The target is a thioesterase from Actinomycetes, possibly a single domain of the protein.

Target sequence: MLPVRRRVEHSDTDAYGVVHFARYPAMQETALLDNLERLGVGLAVLAEEGLGLIVVEARTRYHAPARYPDELTLEPVVGHLGIARARIDTLIRRTTDGAELASGSLVVALTDRLTGAPRTLSPALHTVLEENRSDVRP

Starting minibinder sequence: SESSDEEIAKFRAEFKELKENGDEWSKKELAAIVQFMFEFLADNPDDKEARAIYRELMKFLFSVDEREEEEERRAS

Modelled complex:
């Protein structure tokens, strides 16, 4: 997977000028979905196969505040790849100084779009995630 | 319908064995079983027994994935 750049918007910040804690899961999802789309297994492709992607667990740890107008580098990696679930771990850094601001995990699964029933990871998605499980390049 | 009932019965027996010896099943075999059950339910949407088996199978697979995740986390 490739890093994703995301500028802190003024609307991300609370009354204290700091990015609200609840924004970070959405940033993690952005990094994941941008990579899936780039790799040809994005939401539109899954939908054509009758599949939806859901988050079944989200975790975030907060190390330092992010502020407007910081630029963030979102660094997703495949942390675990199962039959029915995958965990995507994302490190969030300030681009200018490399400071680690937050880290977290999304556990994702597939559902049938018609019935909402759980599904295993599609062969295409599983293959893409397996091939992209390598460590980050320098 | 009658062959479908026989397939579901066989599938339930295999699932029971899988729960007892789950580490012996390949990921390909598990994926094939899930695909078969899903296709059966698509053709038989009101089959409550097949739906119950499918739910149990998916719960089992989620637990296998969670267990693998925990083991990998400890190994790293």
């Amino acid at each position: 997977m490739l890093p994703v750049r995301r500028r802190v918007e003024h609307s991300d910040t609370d009354a204290y000028g700091v990015v609200h804690f609840a924004r970070y899961p959405a940033m993690q999802e952005t990094a994941l979905l941008d990579n899936l789309e780039r790799l040809g297994v994005g939401l539109a492709v899954l939908a054509e196969e009758g599949l939806g992607l859901i988050v079944v667990e989200a975790r975030t740890r907060y190390h330092a505040p992010a502020r407007y107008p910081d630029e963030l580098t979102l660094e997703p990696v495949v942390g675990h790849l199962g039959i029915a679930r995958a965990r995507i771990d994302t490190l969030i850094r300030r681009t200018t100084d490399g400071a680690e601001l937050a880290s977290g995990s999304l556990v994702v699964a597939l559902t049938d779009r018609l019935t909402g029933a759980p599904r295993t990871l599609s062969p295409a998605l599983h293959t893409v995630l397996e091939e992209n499980r390598s460590d980050v390049r320098p | 319908s009658e062959s479908s009932d026989e397939e579901i019965a066989k599938f339930r027996a295999e699932f029971k064995e899988l729960k007892e010896n789950g580490d012996e099943w390949s990921k390909k075999e598990l994926a094939a079983i899930v695909q078969f059950m899903f296709e059966f339910l698509a053709d038989n949407p009101d089959d409550k027994e097949a739906r119950a088996i499918y739910r149990e199978l998916m719960k089992f697979l989620f637990s296998v994935d969670e267990r693998e995740e925990e083991e990998e986390r400890r190994a790293s």

All structures and changes in binding described here come from computation, not from experiment.

The first design carries K28->L in the binder's second helix, and it ranks about level with the starting sequence. Neither lysine nor leucine makes a steady contact with the target, which probably explains why exchanging a charge for a hydrophobic group matters so little. The starting sequence remains the template, the best design so far and the base for the next mutation.

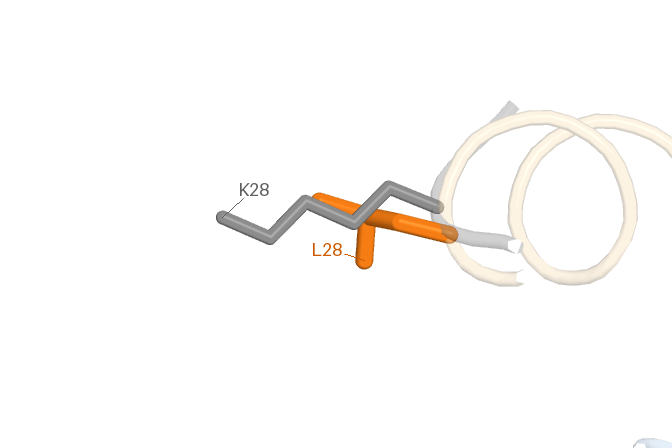
K28->L, with the old side chain in gray and the new one in orange; target residues, blue in the close-ups, are too distant to be drawn here. Here and below, any dashes link polar atoms that lie close in one sampled model; only those that persist from model to model count as bonds in the text.

With V34->F, E66->Q and E72->Q together, the design ranks far lower. In the template, V34 rests against the target's T120, while E66 and E72 in the third helix form salt bridges with the target's R85 and R133. The mutant cannot be placed reliably on the target. Neutral glutamines cannot form salt bridges, and phenylalanine may be too bulky beside T120, but these effects cannot be separated.

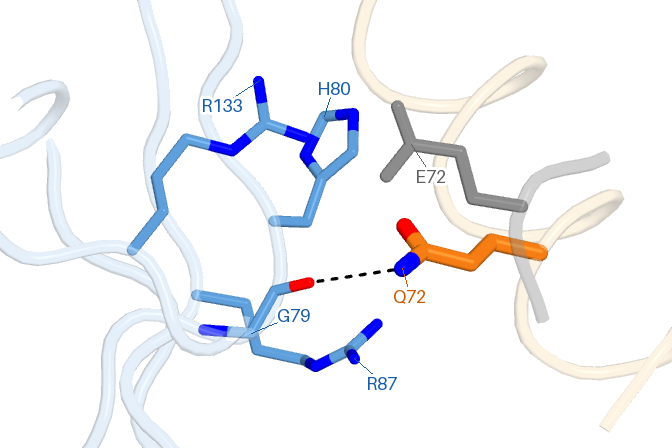
E72->Q, with target residues G79, H80, R87 and R133.

Q35->R combined with E69->D ranks higher. Binder position 35 moves from a faint contact with the target's R119 to an equally faint one with P123. The shorter D69 keeps the glutamate's contacts, lying against the target's H80 and R87 and forming a salt bridge with the latter. Such similar contacts do not explain the gain, but both mutations enter the template.

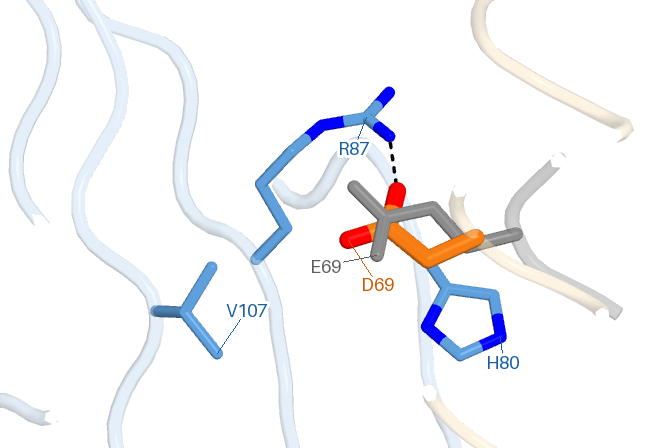
E69->D, with target residues H80, R87 and V107.

On this new template, K28->L leaves the rank essentially unchanged. Position 28 again has no steady partner with either side chain. The neighboring binder residue K27 loses a hydrogen bond to the backbone of the target's L81, at no evident cost. The template keeps K28.

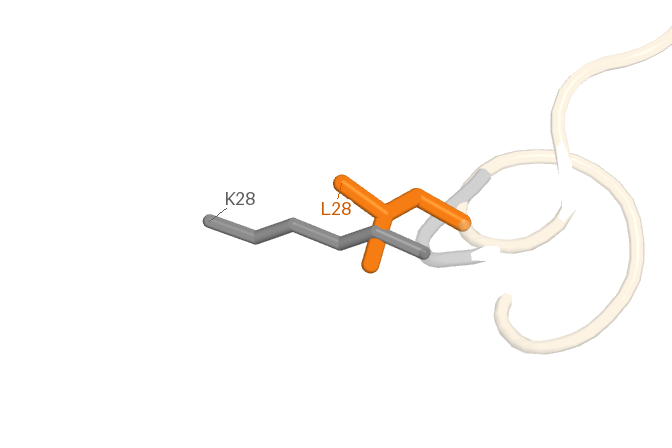
K28->L, with no target residue near enough to be drawn.

A design with E17->D, K28->L and L30->A ranks about the same as the template. Position 17, in the first helix, has no steady target contact before or after. Trimming L30 removes its contact with the target's I83, while L28 now grazes that residue. A large side chain at position 30 thus appears dispensable, though none of these mutations is kept.

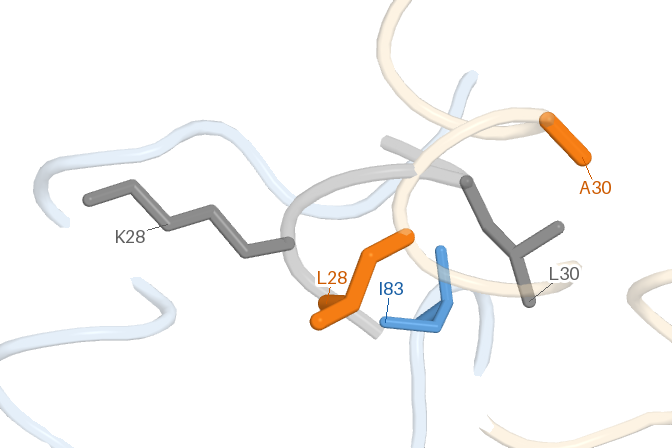
L30->A and K28->L, with target residue I83.

F15->L, L30->A and A31->G give a design that ranks higher. Position 15 stays off the interface. This time A30 does sit against the target's I83, and G31 lightly touches both I83 and T120, where alanine reaches only I83. Elsewhere, the binder's K27 gains contact with the target's G82, and its E68 gains a hydrogen bond to H80. Smaller side chains may let the second helix settle closer to the target, although no single mutation can be credited. All three are carried forward.

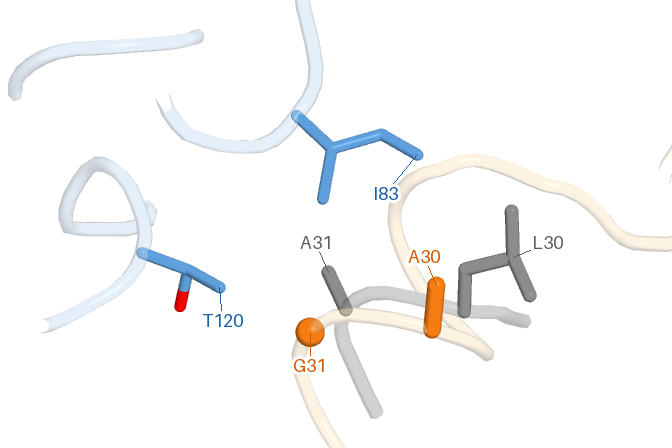
L30->A and A31->G, with target residues I83 and T120.

The rank drops when D69->E is paired with R73->A. E69 makes the same contacts as D69 with the target's H80 and R87. The template's R73 forms a salt bridge with the target's E57 and lies against R59 and R87, despite sharing their charge, whereas alanine reaches none of them. That loss is a plausible cause, but the longer acid at position 69 may also contribute.

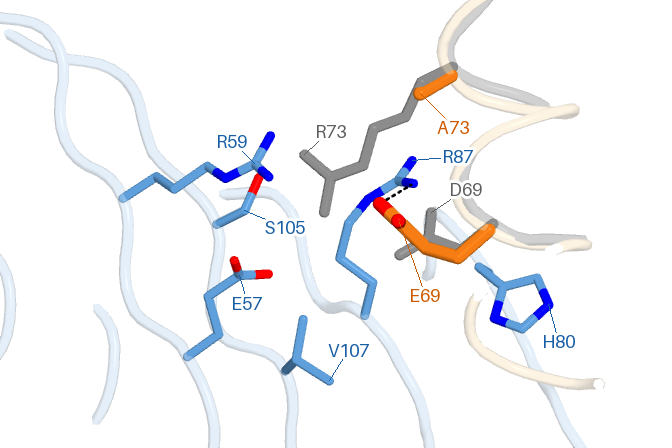
D69->E and R73->A, with target residues E57, R59, H80, R87, S105 and V107.

E68->P with E72->K ranks far below the template. The binder's E68 had been hydrogen bonded to the target's H80, and E72 paired with R133; the mutant has no dependable predicted position on the target. Proline lacks the backbone NH needed within a helix, and lysine puts a positive charge near an arginine, so either could be responsible.

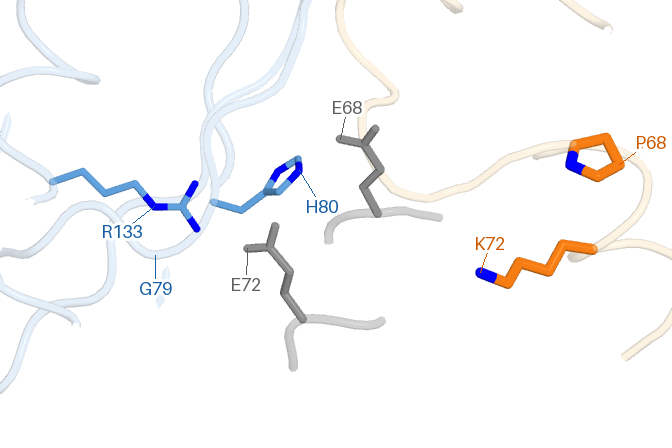
E72->K and E68->P laid onto the template's pose, with target residues G79, H80 and R133.

Combining Y54->I and R73->Y lowers the rank. Isoleucine cannot replace the hydrogen bond from Y54 to the backbone of the target's P118, and it makes no steady contact. Y73 still leans on the target's R87 but gives up R59 and the salt bridge to E57. The binder's F38 also loses touch with the target's D112. A salt bridge gained between the binder's E66 and the target's R85 apparently does not make up for these losses.

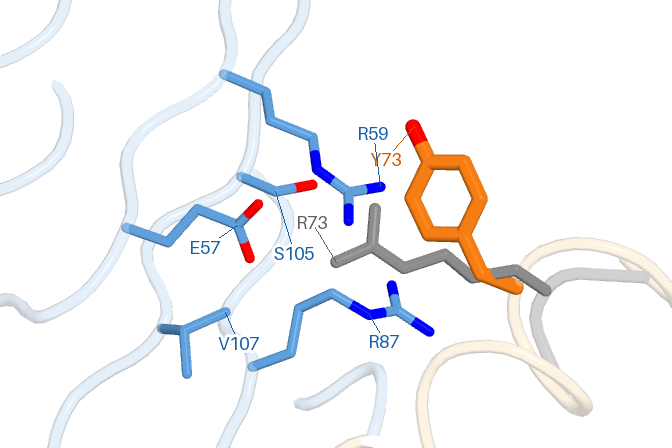
R73->Y, with target residues E57, R59, R87, S105 and V107.

K28->L alone on the current template makes no appreciable difference to the rank. Leucine now lies against the target's H126, where lysine has no steady contact. An added contact evidently need not improve predicted binding, and K28 stays.

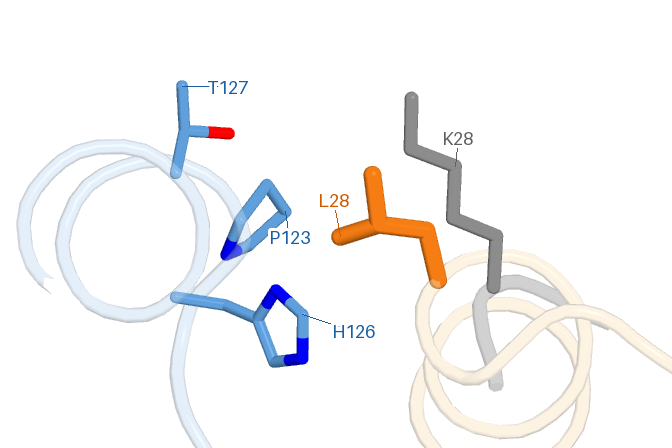
K28->L, with target residues P123, H126 and T127.

The design with G31->H and E72->L also ranks level with the template. H31 reaches the target's I83, T120 and L121, hydrogen bonding to T120 and to the backbone of L121. L72 trades the salt bridge with the target's R133 for contact with H80. In addition, the binder's W25 meets I83, while K27 leaves G82. Gains and losses may cancel, or each may be minor, but position 31 can clearly hold more than glycine in the model. The template is unchanged.

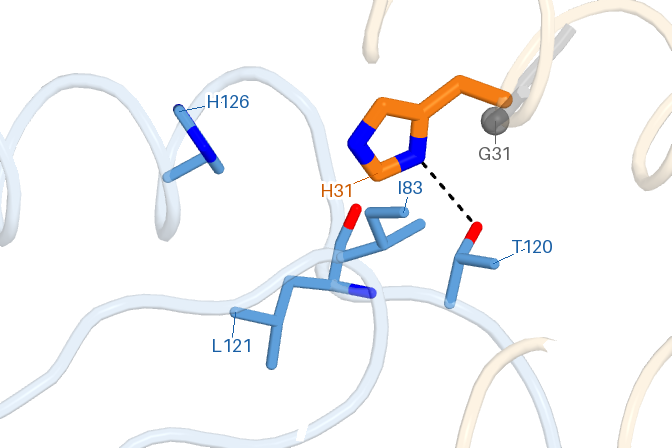
G31->H, with target residues I83, T120, L121 and H126.

D69->T and E72->M send the design far lower. T69 stays against the target's H80 and R87, hydrogen bonding to H80 and, through its own backbone, to R87, but the salt bridge is gone. M72 touches H80 instead of pairing with R133. Since the previous design tolerates a similar change at position 72, the lost charge at 69, or the loss of both acids together, is the likelier cause.

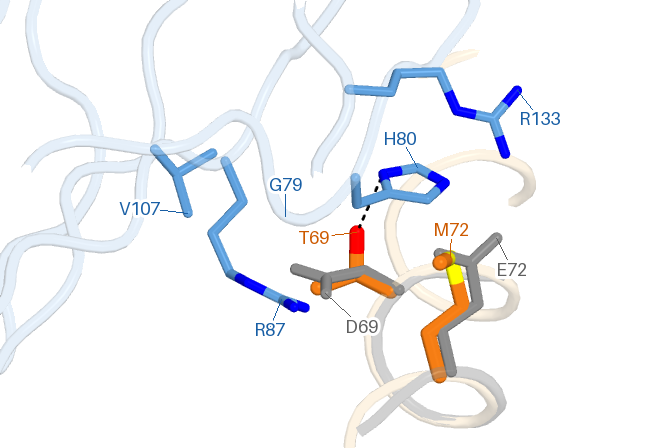
D69->T and E72->M, with target residues G79, H80, R87, V107 and R133.

The single mutation D65->N ranks far lower. In the template, D65 nestles against the target's G82, I83 and R85 and hydrogen bonds to the backbone of I83, A84 and R85. With asparagine, no trustworthy complex is predicted. The two side chains are nearly the same size, so the loop's backbone NH groups probably need a charged carboxylate that accepts hydrogen bonds on both oxygens.

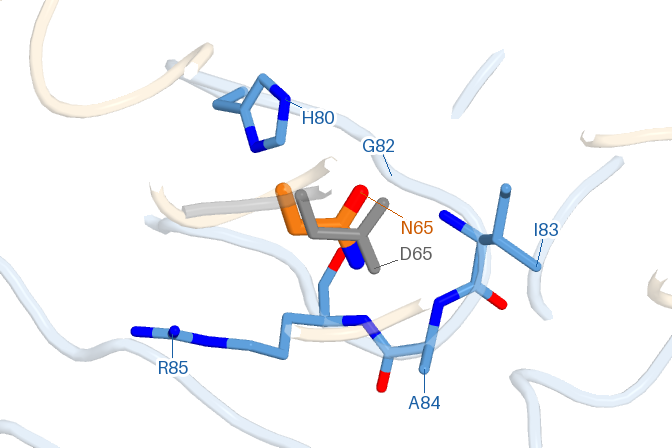
D65->N laid onto the template's pose, with target residues H80, G82, I83, A84 and R85.

K27->F together with D69->M ranks below the template. F27 keeps contact with the target's I83 and adds L121, P123 and H126, but loses G82 and the hydrogen bond to the L81 backbone. M69 lies against the target's H80, R87 and V107 without a salt bridge. Other contacts shift too: the binder's D65 and E72 replace E68 in bonding to H80, E66 pairs with R85, M58 leaves T120, and D65 no longer nestles against I83. The added hydrophobic contact seems a poor exchange for the original polar interactions.

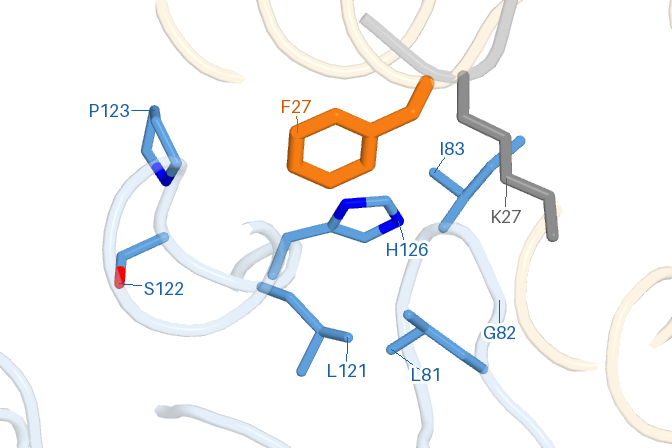
K27->F, with target residues L81, G82, I83, L121, S122, P123 and H126.

V34->P on its own ranks higher. Proline rests on the target's T120 just as valine does, and the new contacts appear earlier in the second helix. The backbone of the binder's G31 now hydrogen bonds to T120, while K28 meets the target's H126 and hydrogen bonds to T127. Proline may bend the helix and free a backbone carbonyl that would otherwise bond within it. This design becomes the template.

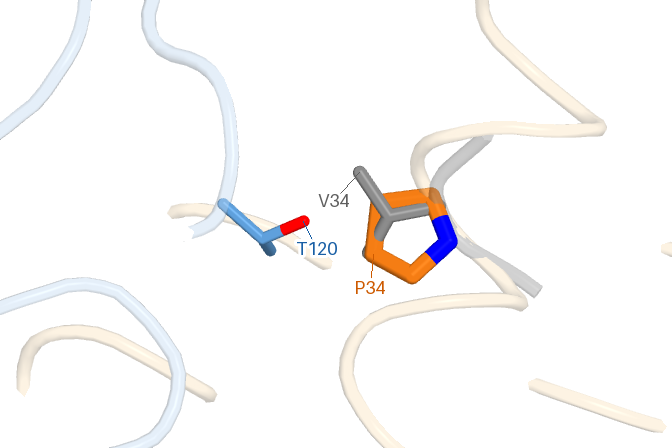
V34->P, with target residue T120.

F38->A neither raises nor lowers the rank noticeably. Alanine keeps the phenylalanine's contact with the target's R119 and loses the one with D112. The ring therefore seems to add little, though the template retains it.

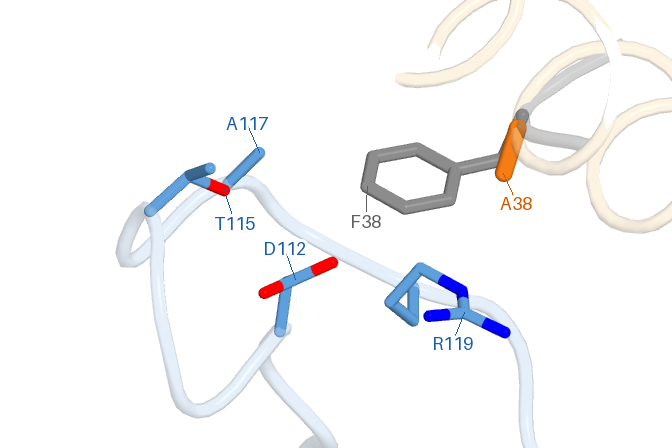
F38->A, with target residues D112, T115, A117 and R119.

A design carrying Y54->R and E70->I ranks far lower. R54 loses the hydrogen bond to the backbone of the target's P118 and finds no other partner, while position 70 has no steady contact either way. The binder's K27 also lets go of L81 and G82, and K28 no longer lies against H126. Both designs that replace Y54 fall, which suggests that it matters, although each includes another mutation.

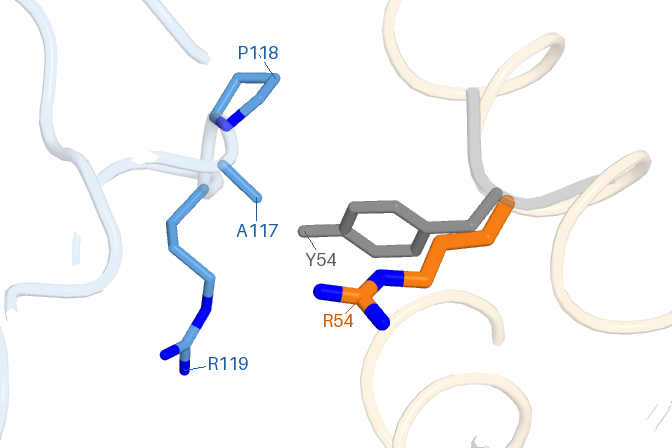
Y54->R, with target residues A117, P118 and R119.

With K28->Y and E72->P, the rank is lower than the template's. Y28 lies against the target's P123 and H126 but lacks the hydrogen bond to T127. E72 only brushes the target's G79, H80 and R133 in this template, and proline loses even that. The binder's R35 gains a hydrogen bond to the backbone of the target's L121, but R73 loses its salt bridge with E57 and its contact with R87. Proline may distort the end of the third helix and displace R73.

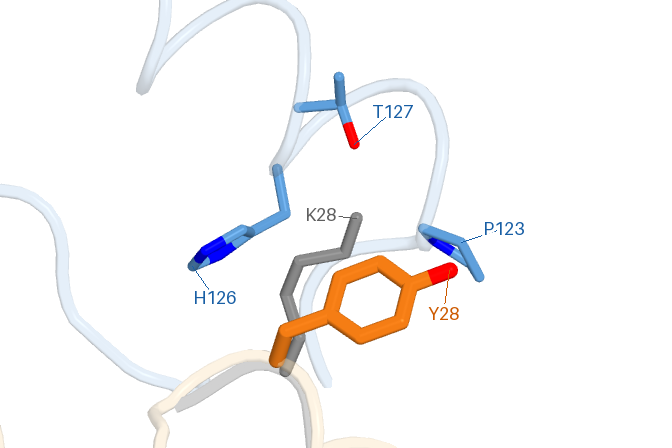
K28->Y, with target residues P123, H126 and T127.

The best design overall is the template that emerges from V34->P, which also carries F15->L, L30->A, A31->G, Q35->R and E69->D. It ranks far higher than the starting sequence, and its interface is predicted with confidence.

Final sequence: SESSDEEIAKFRAELKELKENGDEWSKKEAGAIPRFMFEFLADNPDDKEARAIYRELMKFLFSVDEREDEEERRAS

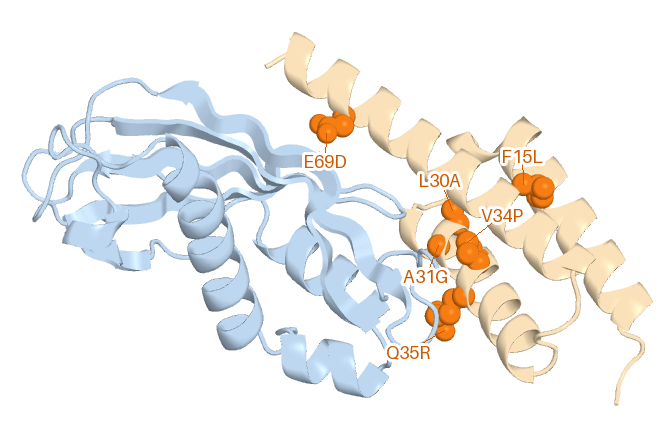
The whole final complex, with the target in pale blue, the binder in pale orange and the side chains that differ from the start as orange spheres.

Above all, the predictions favor an aspartate at binder position 65, facing the backbone of the target's I83 to R85 loop, where even asparagine is poorly tolerated. Designs with several mutations further point to an acid at 69 for the target's R87, an arginine at 73 for E57 and a tyrosine at 54 for the P118 backbone. The binder's M58, L61 and F62 provide hydrophobic contact with the target loops around I83 and P118, and E68 bonds to H80, though none is tested alone.

In the second helix, the predictions favor proline at 34 against the target's T120. The best design pairs it with small residues at 30 and 31, and with lysines at 27 and 28 that hydrogen bond to the target's L81 and T127. The ring at 38 appears optional, and extra hydrophobic contact at 27 or 28 brings no predicted gain in the designs tried. The changes to avoid are those that accompany lower ranks: removing the charge at 65 or 69, replacing Y54 or R73, and placing proline in the third helix.